The starting design is an antibody Fv modelled against a largely helical patch of an ArsR family transcriptional regulator from Nocardioidaceae. The structures here are all generated by a model, and the effects on binding are predicted from them rather than measured.

Target: MAYEALDCIGDPTRREILTLLRGGERSVRELTDELPVSQPAVSQHLKVLRGAGLVSSRTEGTRNLYRVDLDGLAGVRAWVDQFWDDALDSFVRYTEEKS

Starting design: VH: DVQLQESGPSLVKPSQTLSLTCSVTGDSSSDISLSWIRKFPGNRLEYMGFVTPLDLKYYNPSLKSRISITRDTSKNQYYLDLNSVTTEDTATYYCANLRRDYWGQGTLVTVSA VL: DIVLTQSPATLSVTPGNSVSLSCRASQSIDDRLHWYQQKSHESPRLLIKYADELASGIPSRFSGSGSGTDFTLSINSVETEDFGMYFCQQREEKPFTFGGGTKLEIK

In silico complex, binder last:
């Protein structure tokens, strides 16, 4: 559901995590090295992101590598796109009234 | 491939602000955190801080009141400002991304009257 | 801040011989210890990450070991290109800190 994803990305640290993951998969400790928060905090943020369907993970050896989940982001994109659809509908209705 | 290059004045007077630029070139660079590290005479290294892709900051507490790290996304540049310098701030300054082990060549800044 | 103490400060070695460099942390840093090489007029270069993982492109004659507070960088059969400075760095807690370095020089 888009509401869970939208609430999730309201946190600045979770937005940074998603942005860093654009550059490829990362483990918790790799993300922690690039963020101004502790590793337990990063782990908790990743749990929230995964619960919202915005990241997924795979196991490599003894560590989990996280990546962006495009299916989850598609819901956010669809919600944003509705604003453009509404504007287009208003424009079409305006031009039909003038004809 | 990402390349980093520091630039700025090589000489700064005490009490002034040391200002350096790190220019980033190459493929995608908008999704990295950029660090500043300095190396004092005598080979002592100090981690100064970093800025994240969406502008969160970390500053070494030893520098917190004097340091500012910023970026200009349109120019793909990062900036270091260190206020109220003394001769003890004489060092070679590096910008780096530690995750991918990219470092600039370093620039020596001398603080002298 | 976590203090890293490197020893020895200088290590003279004949090429072909093996050496070990020490890094001790003032408190446990688990395996979050990295090793860098810096040659004259060059930027630092990552050799070992997380105590024992060889970084990409680094020759297998380099290896790392240790956990907690005591860490070792080993170079098996030193080559002439290996001379220079070696630094350890911890990433257990911010600020990240470096050791004072070991200079590896030709005997």
């Amino acid at each position: 559901m888009a509401y869970e994803a939208l609430d999730c990305i309201g946190d600045p640290t979770r937005r940074e995590i998603l942005t860093l993951l654009r550059g490829g998969e990362r483990s918790v400790r790799e993300l922690t090295d690039e963020l101004p928060v502790s590793q337990p905090a990063v782990s908790q943020h990743l749990k929230v992101l995964r619960g919202a369907g915005l990241v997924s993970s795979r196991t490599e050896g003894t560590r989990n590598l996280y990546r962006v989940d495009l299916d989850g982001l598609a819901g956010v994109r669809a919600w944003v796109d509705q604003f453009w659809d509404d504007a287009l509908d208003s424009f079409v209705r305006y031009t039909e009234e003038k004809s | 491939d990402v390349q980093l290059q520091e630039s700025g004045p090589s000489l700064v007077k005490p009490s002034q602000t040391l200002s350096l630029t790190c220019s980033v070139t190459g493929d995608s660079s908008s999704d990295i955190s950029l660090s500043w590290i300095r190396k004092f005479p005598g080979n002592r290294l100090e981690y100064m801080g970093f800025v994240t892709p969406l502008d969160l900051k970390y500053y070494n507490p030893s520098l917190k009141s004097r340091i500012s790290i910023t970026r200009d996304t349109s120019k793909n540049q990062y900036y270091l400002d260190l206020n109220s310098v003394t001769t003890e701030d004489t060092a070679t300054y590096y910008c780096a991304n530690l995750r991918r082990d990219y470092w600039g060549q370093g620039t020596l800044v001398t603080v002298s009257a | 801040d976590i203090v890293l103490t490197q020893s020895p400060a200088t290590l003279s070695v004949t090429p072909g011989n093996s050496v070990s460099l020490s890094c001790r942390a003032s408190q446990s840093i688990d395996d979050r210890l990295h090793w860098y090489q810096q040659k004259s007029h060059e930027s630092p270069r990552l050799l070992i990450k997380y105590a024992d993982e060889l970084a990409s492109g680094i020759p297998s004659r380099f290896s790392g070991s240790g956990s907690g507070t005591d860490f070792t960088l080993s170079i098996n059969s030193v080559e002439t290109e290996d001379f220079g400075m070696y630094f350890c760095q911890q990433r257990e807690e911010k600020p990240f800190t470096f050791g004072g370095g070991t200079k590896l020089e030709i005997k």

Numbering is sequential along each chain and follows no antibody scheme. The heavy-chain loop CDR-H2 lies against the target helix bearing Arg15, Glu16, Thr19 and Leu20, while heavy-chain Ser33, Phe50 and Arg99 gather around target Glu34. Light-chain Tyr50, Arg91 and Phe96 surround target Asp33, and light-chain Asp31 and Glu53 form salt bridges with target Arg29. Each variant is built on the running best, initially this design, and compared with it.

The first variant pairs heavy-chain Pro53Gly with Leu54Gln in CDR-H2 and ranks lower. Gln54 keeps the leucine's contacts and adds a hydrogen bond to target Arg15, but glycine gives up the proline's packing against target Thr19 and Leu20. Exchanging a rigid ring for a flexible residue may loosen the loop, though the two effects cannot be separated.

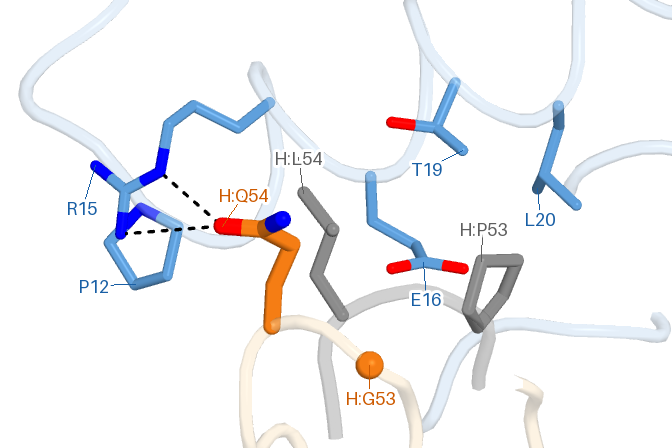
Heavy-chain Pro53Gly and Leu54Gln near target Arg15, Glu16, Thr19 and Leu20, with old side chains gray, new ones orange and target residues blue. These views use one predicted model apiece and draw its polar contacts as dashes; the text counts only contacts that most of the models share.

Light-chain Arg91His, in CDR-L3, leaves predicted binding about the same and is not kept. Arginine forms a salt bridge with target Asp33, whereas histidine offers a hydrogen bond, and both pack against it. Although some hydrogen bonds disappear elsewhere, a polar partner seems enough for this aspartate.

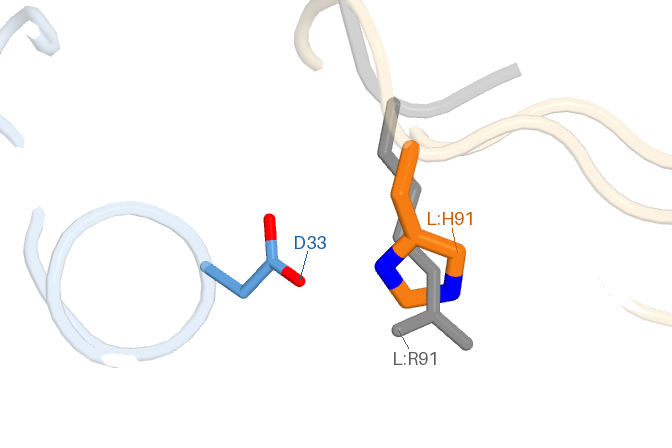
Light-chain Arg91His beside target Asp33.

Heavy-chain Ser33Thr, in CDR-H1, is expected to enhance affinity and joins the running best. Like serine, threonine rests against target Glu34 and hydrogen-bonds to its backbone, although the bonds to Glu34 from this position's own backbone and from heavy-chain Asn97 are lost. Nearby, heavy-chain Asp31 trades a hydrogen bond to target Gly23 for a salt bridge with target Arg22. The added methyl group may settle the loop in a more favorable position.

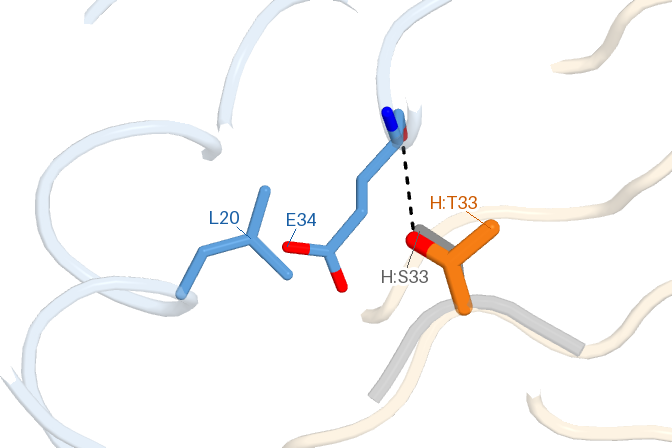
Heavy-chain Ser33Thr with target Leu20 and Glu34.

With heavy-chain Asp31Pro, also in CDR-H1, the ranking is essentially unchanged, so aspartate stays. The salt bridge to target Arg22 gives way to packing against target Thr19 and Arg22, which apparently compensates.

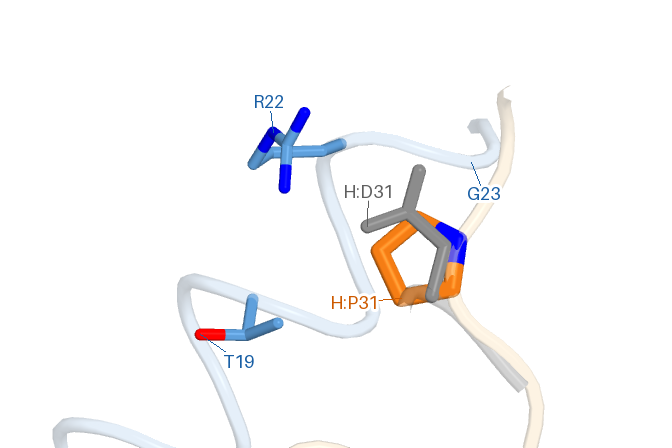
Heavy-chain Asp31Pro near target Thr19, Arg22 and Gly23.

Light-chain Tyr50Arg, in CDR-L2, is predicted to diminish binding. In the running best, tyrosine lies against target Glu30 and hydrogen-bonds to target Asp33. Arginine might seem suited to those acids, but it ends up near the positive charge of target Arg63. Light-chain Asp31 and Arg91 also lose their salt bridges, while light-chain Glu92 gains one with target Arg29. Repulsion and lost contacts probably outweigh that gain.

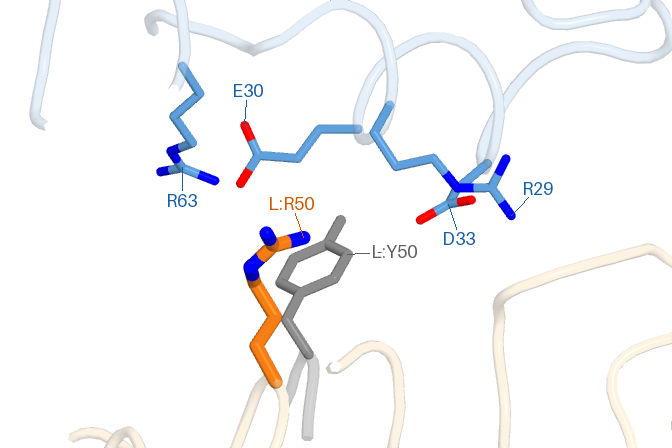
Light-chain Tyr50Arg among target Arg29, Glu30, Asp33 and Arg63.

Heavy-chain Pro53Gln ranks lower than the running best. Glutamine still touches target Thr19, and its backbone bonds to target Glu16, but the contact with target Leu20 goes, as does the bond from heavy-chain Asp55 to Glu16. Both variants lacking the proline lose its packing against Leu20, suggesting that the ring supplies useful shape and nonpolar surface.

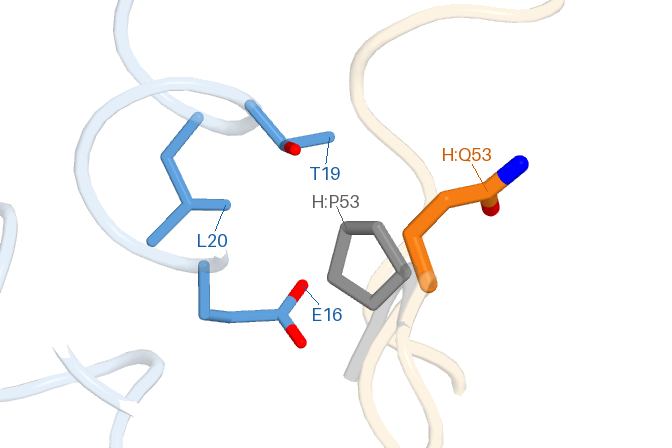
Heavy-chain Pro53Gln with target Glu16, Thr19 and Leu20.

Together, heavy-chain Asp31Leu and Thr33Lys are expected to reduce affinity sharply. The original residues pair with target Arg22 and fit against target Glu34, respectively. The variant cannot be placed reliably on the target, so its contacts are unknown. Since proline is tolerated at heavy-chain position 31, the long lysine is the likelier cause, but it is not tested alone.

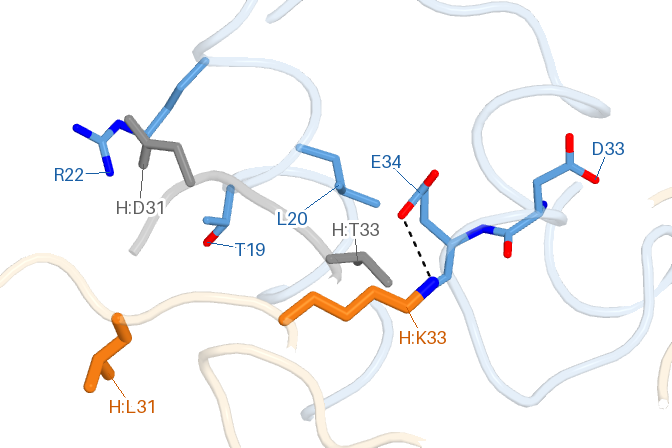
Heavy-chain Asp31Leu and Thr33Lys, shown with target Thr19, Leu20, Arg22, Asp33 and Glu34.

Heavy-chain Leu54Ile ranks far lower. Leucine lies along target Arg15, Glu16 and Thr19, with its backbone bonded to Glu16, while the isoleucine variant yields no dependable binding geometry. Isoleucine branches closer to the backbone and may distort this turn. Even an exchange of isomers need not be conservative.

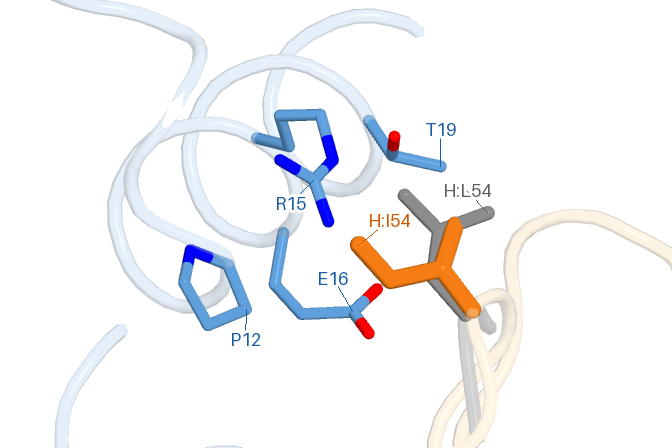
Heavy-chain Leu54Ile, shown with target Pro12, Arg15, Glu16 and Thr19.

Combining heavy-chain Asp55Tyr and Arg100Ile with light-chain Asp31Asn is expected to hurt binding. Heavy-chain position 55 keeps its backbone bond to target Glu16, and position 100, in CDR-H3, has no stable contact before or after. In CDR-L1, the neutral asparagine loses the salt bridge to target Arg29. That is a plausible cost, but interactions with target Thr19, Glu30 and Asp33 are also lost elsewhere, and no single substitution can be blamed.

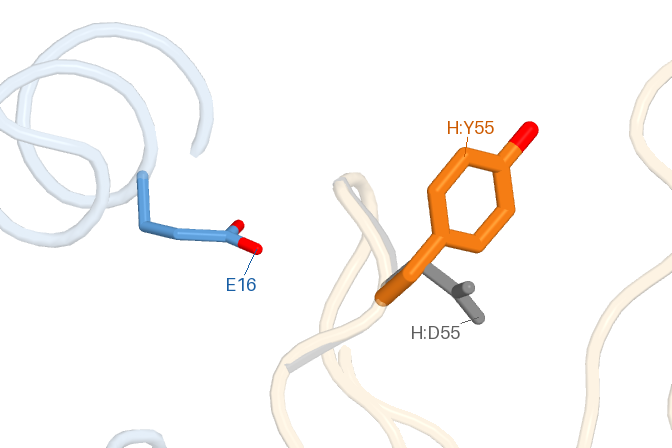
Heavy-chain Asp55Tyr beside target Glu16.

Heavy-chain Lys57Thr and Arg99Tyr are predicted to boost binding, and both are carried forward. Position 57, in CDR-H2, only grazes target Pro36 either way. In CDR-H3, Arg99 has a salt bridge to target Glu30 but sits close to the like-charged target Arg26. Tyrosine keeps the hydrogen bond to the backbone of target Glu25 and packs against target Arg26, Glu30 and Glu34. A neutral ring may suit this patch of mixed charges better, although Thr57 could also contribute.

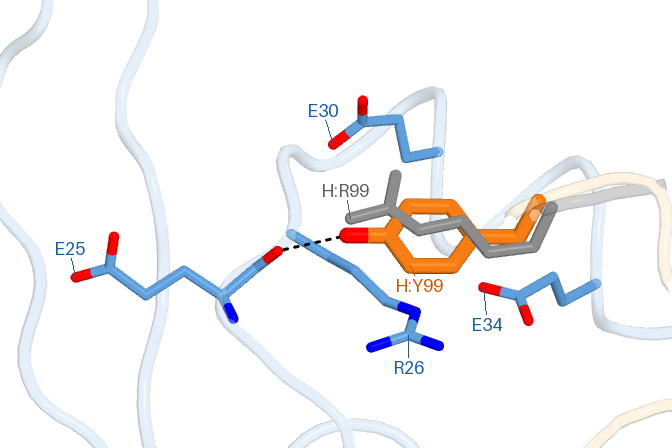
Heavy-chain Arg99Tyr among target Glu25, Arg26, Glu30 and Glu34.

The variant with heavy-chain Leu56Trp and Tyr99Leu ranks lower. In CDR-H2, tryptophan retains contact with target Glu16 and Pro36 and extends to target Pro12 and Thr13. Leu99 touches the same side chains as tyrosine but has no hydroxyl for the backbone of target Glu25. Either that missing bond or the bulk of tryptophan could offset the wider contact.

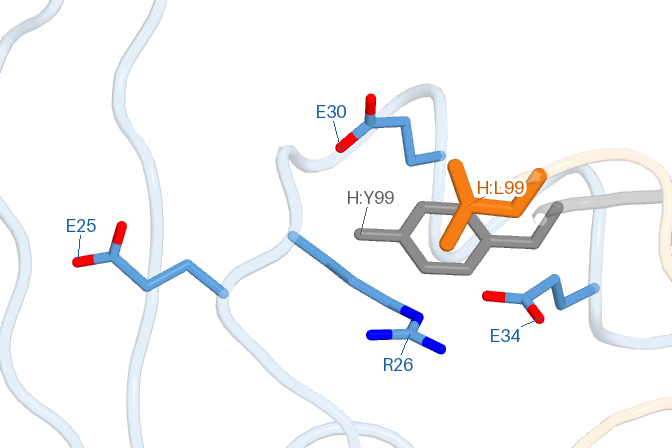
Heavy-chain Tyr99Leu among target Glu25, Arg26, Glu30 and Glu34.

Heavy-chain Ser29Gly, in CDR-H1, is expected neither to help nor to hurt, and the running best stands. Serine has no lasting contact with the target. Glycine gains a backbone hydrogen bond to target Arg22, which appears to be worth little.

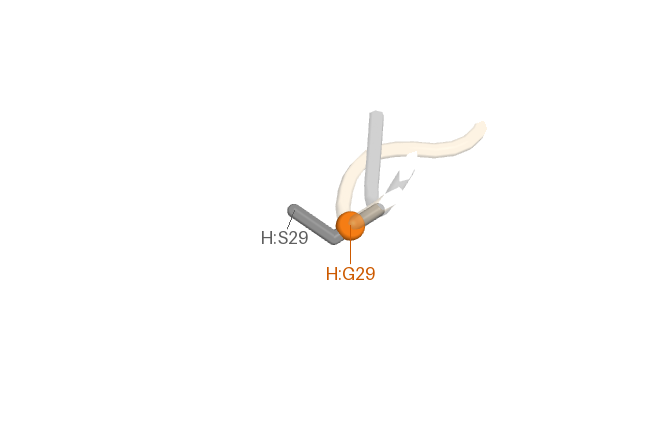
Heavy-chain Ser29Gly, with no target residue close enough to be drawn.

Heavy-chain Thr33Lys, Leu56Val and Tyr58Gln together are predicted to diminish binding greatly. Beforehand, Thr33 fits against target Glu34, Leu56 spans target Glu16 and Pro36, and Tyr58 just brushes that proline. Afterward, no trustworthy arrangement of the complex emerges. Both variants with Lys33 share this result, which suggests a lack of room despite the nearby acids, though each carries other substitutions.

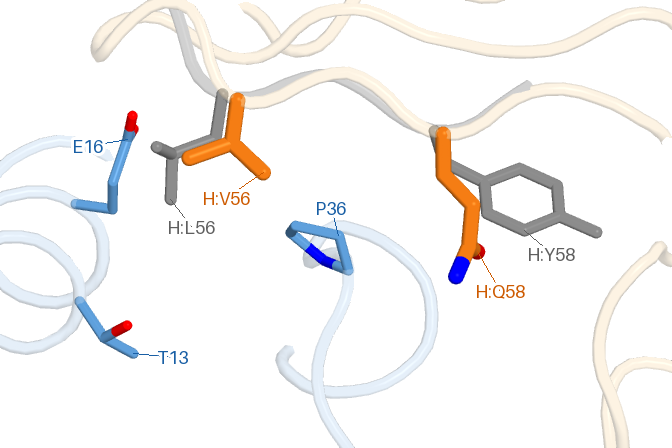
Heavy-chain Leu56Val and Tyr58Gln laid onto the earlier design's pose, with target Thr13, Glu16 and Pro36.

Heavy-chain Ser29Gly, Asp55Gly and Leu56Met together are expected to enhance affinity, and all three enter the running best. Gly29 makes no stable contact here. Where Asp55 had come to touch target Glu16 only lightly, the backbones of Gly55 and Met56 both hydrogen-bond to it. Methionine also keeps the leucine's packing and reaches target Pro12 and Thr13. Removing a negative charge near Glu16 and adding a flexible nonpolar side chain may let the loop sit closer. Ser29Gly alone changes little, which points toward the CDR-H2 pair without distinguishing between them.

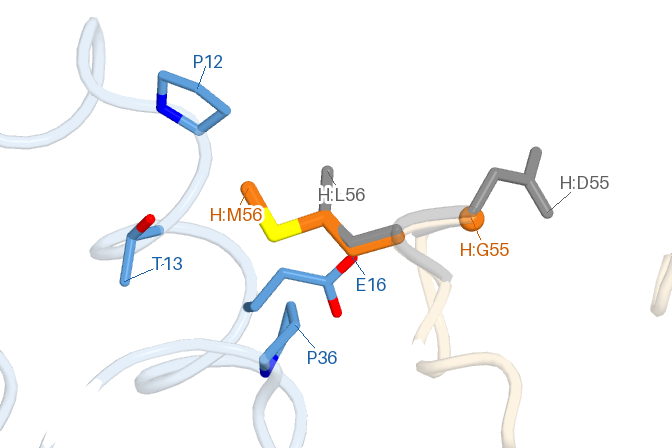
Heavy-chain Asp55Gly and Leu56Met with target Pro12, Thr13, Glu16 and Pro36.

Heavy-chain Arg100Asp with light-chain Glu53Asp ranks about level, and neither is kept. Arg100 bonds to the backbone of target Gly23 but lies near target Arg26, so losing both the bond and the repulsion may cancel out. Glu53, in CDR-L2, only skims target Arg63. Neither new aspartate holds a contact with the target.

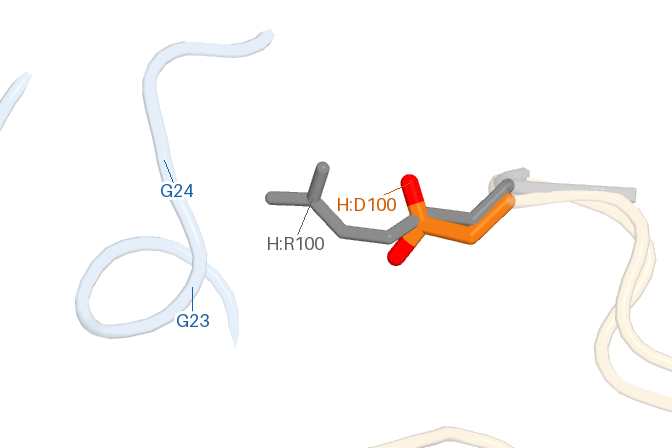
Heavy-chain Arg100Asp near target Gly23 and Gly24.

The best design overall carries heavy-chain Ser29Gly, Ser33Thr, Asp55Gly, Leu56Met, Lys57Thr and Arg99Tyr, with the light chain unchanged. It ranks far higher than the start, and its interface is predicted with confidence.

Final design: VH: DVQLQESGPSLVKPSQTLSLTCSVTGDSGSDITLSWIRKFPGNRLEYMGFVTPLGMTYYNPSLKSRISITRDTSKNQYYLDLNSVTTEDTATYYCANLYRDYWGQGTLVTVSA VL: DIVLTQSPATLSVTPGNSVSLSCRASQSIDDRLHWYQQKSHESPRLLIKYADELASGIPSRFSGSGSGTDFTLSINSVETEDFGMYFCQQREEKPFTFGGGTKLEIK

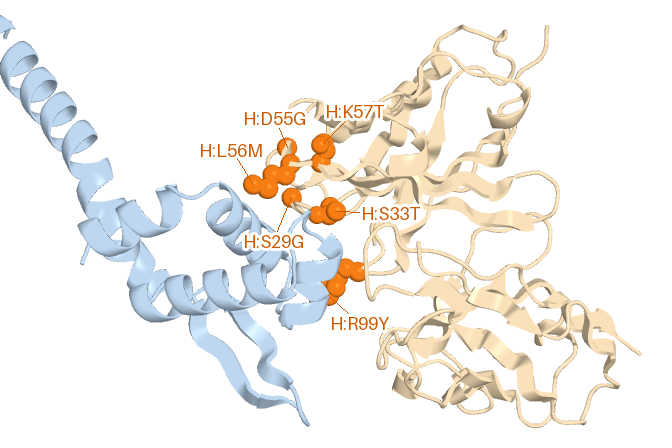
The whole final complex, with the target pale blue, the binder pale orange and side chains that differ from the start as orange spheres.

Against this target, the predictions favor a CDR-H2 that wraps target Glu16 in hydrogen bonds from heavy-chain Thr52 and the backbone of positions 54 to 56. That loop does best with Pro53 and Leu54 against the helix, followed by the small Gly55 and flexible Met56. Around target Glu34, the favored heavy-chain residues are a compact threonine at 33, the retained Phe50 and, in combination with Thr57, a tyrosine at 99 that can both pack and hydrogen-bond. On the light chain, the predictions support keeping Tyr50, an acidic Asp31 opposite target Arg29, and arginine or histidine at 91 opposite target Asp33.

Heavy-chain positions 29, 31 and 100 appear to tolerate some change. The predictions argue against replacing heavy-chain Pro53, putting isoleucine at heavy-chain 54 or arginine at light-chain 50, and, less certainly, placing a long lysine at heavy-chain 33. Because arginines lie among this target's acidic residues, close fit and well-placed hydrogen bonds are expected to help more than added positive charge.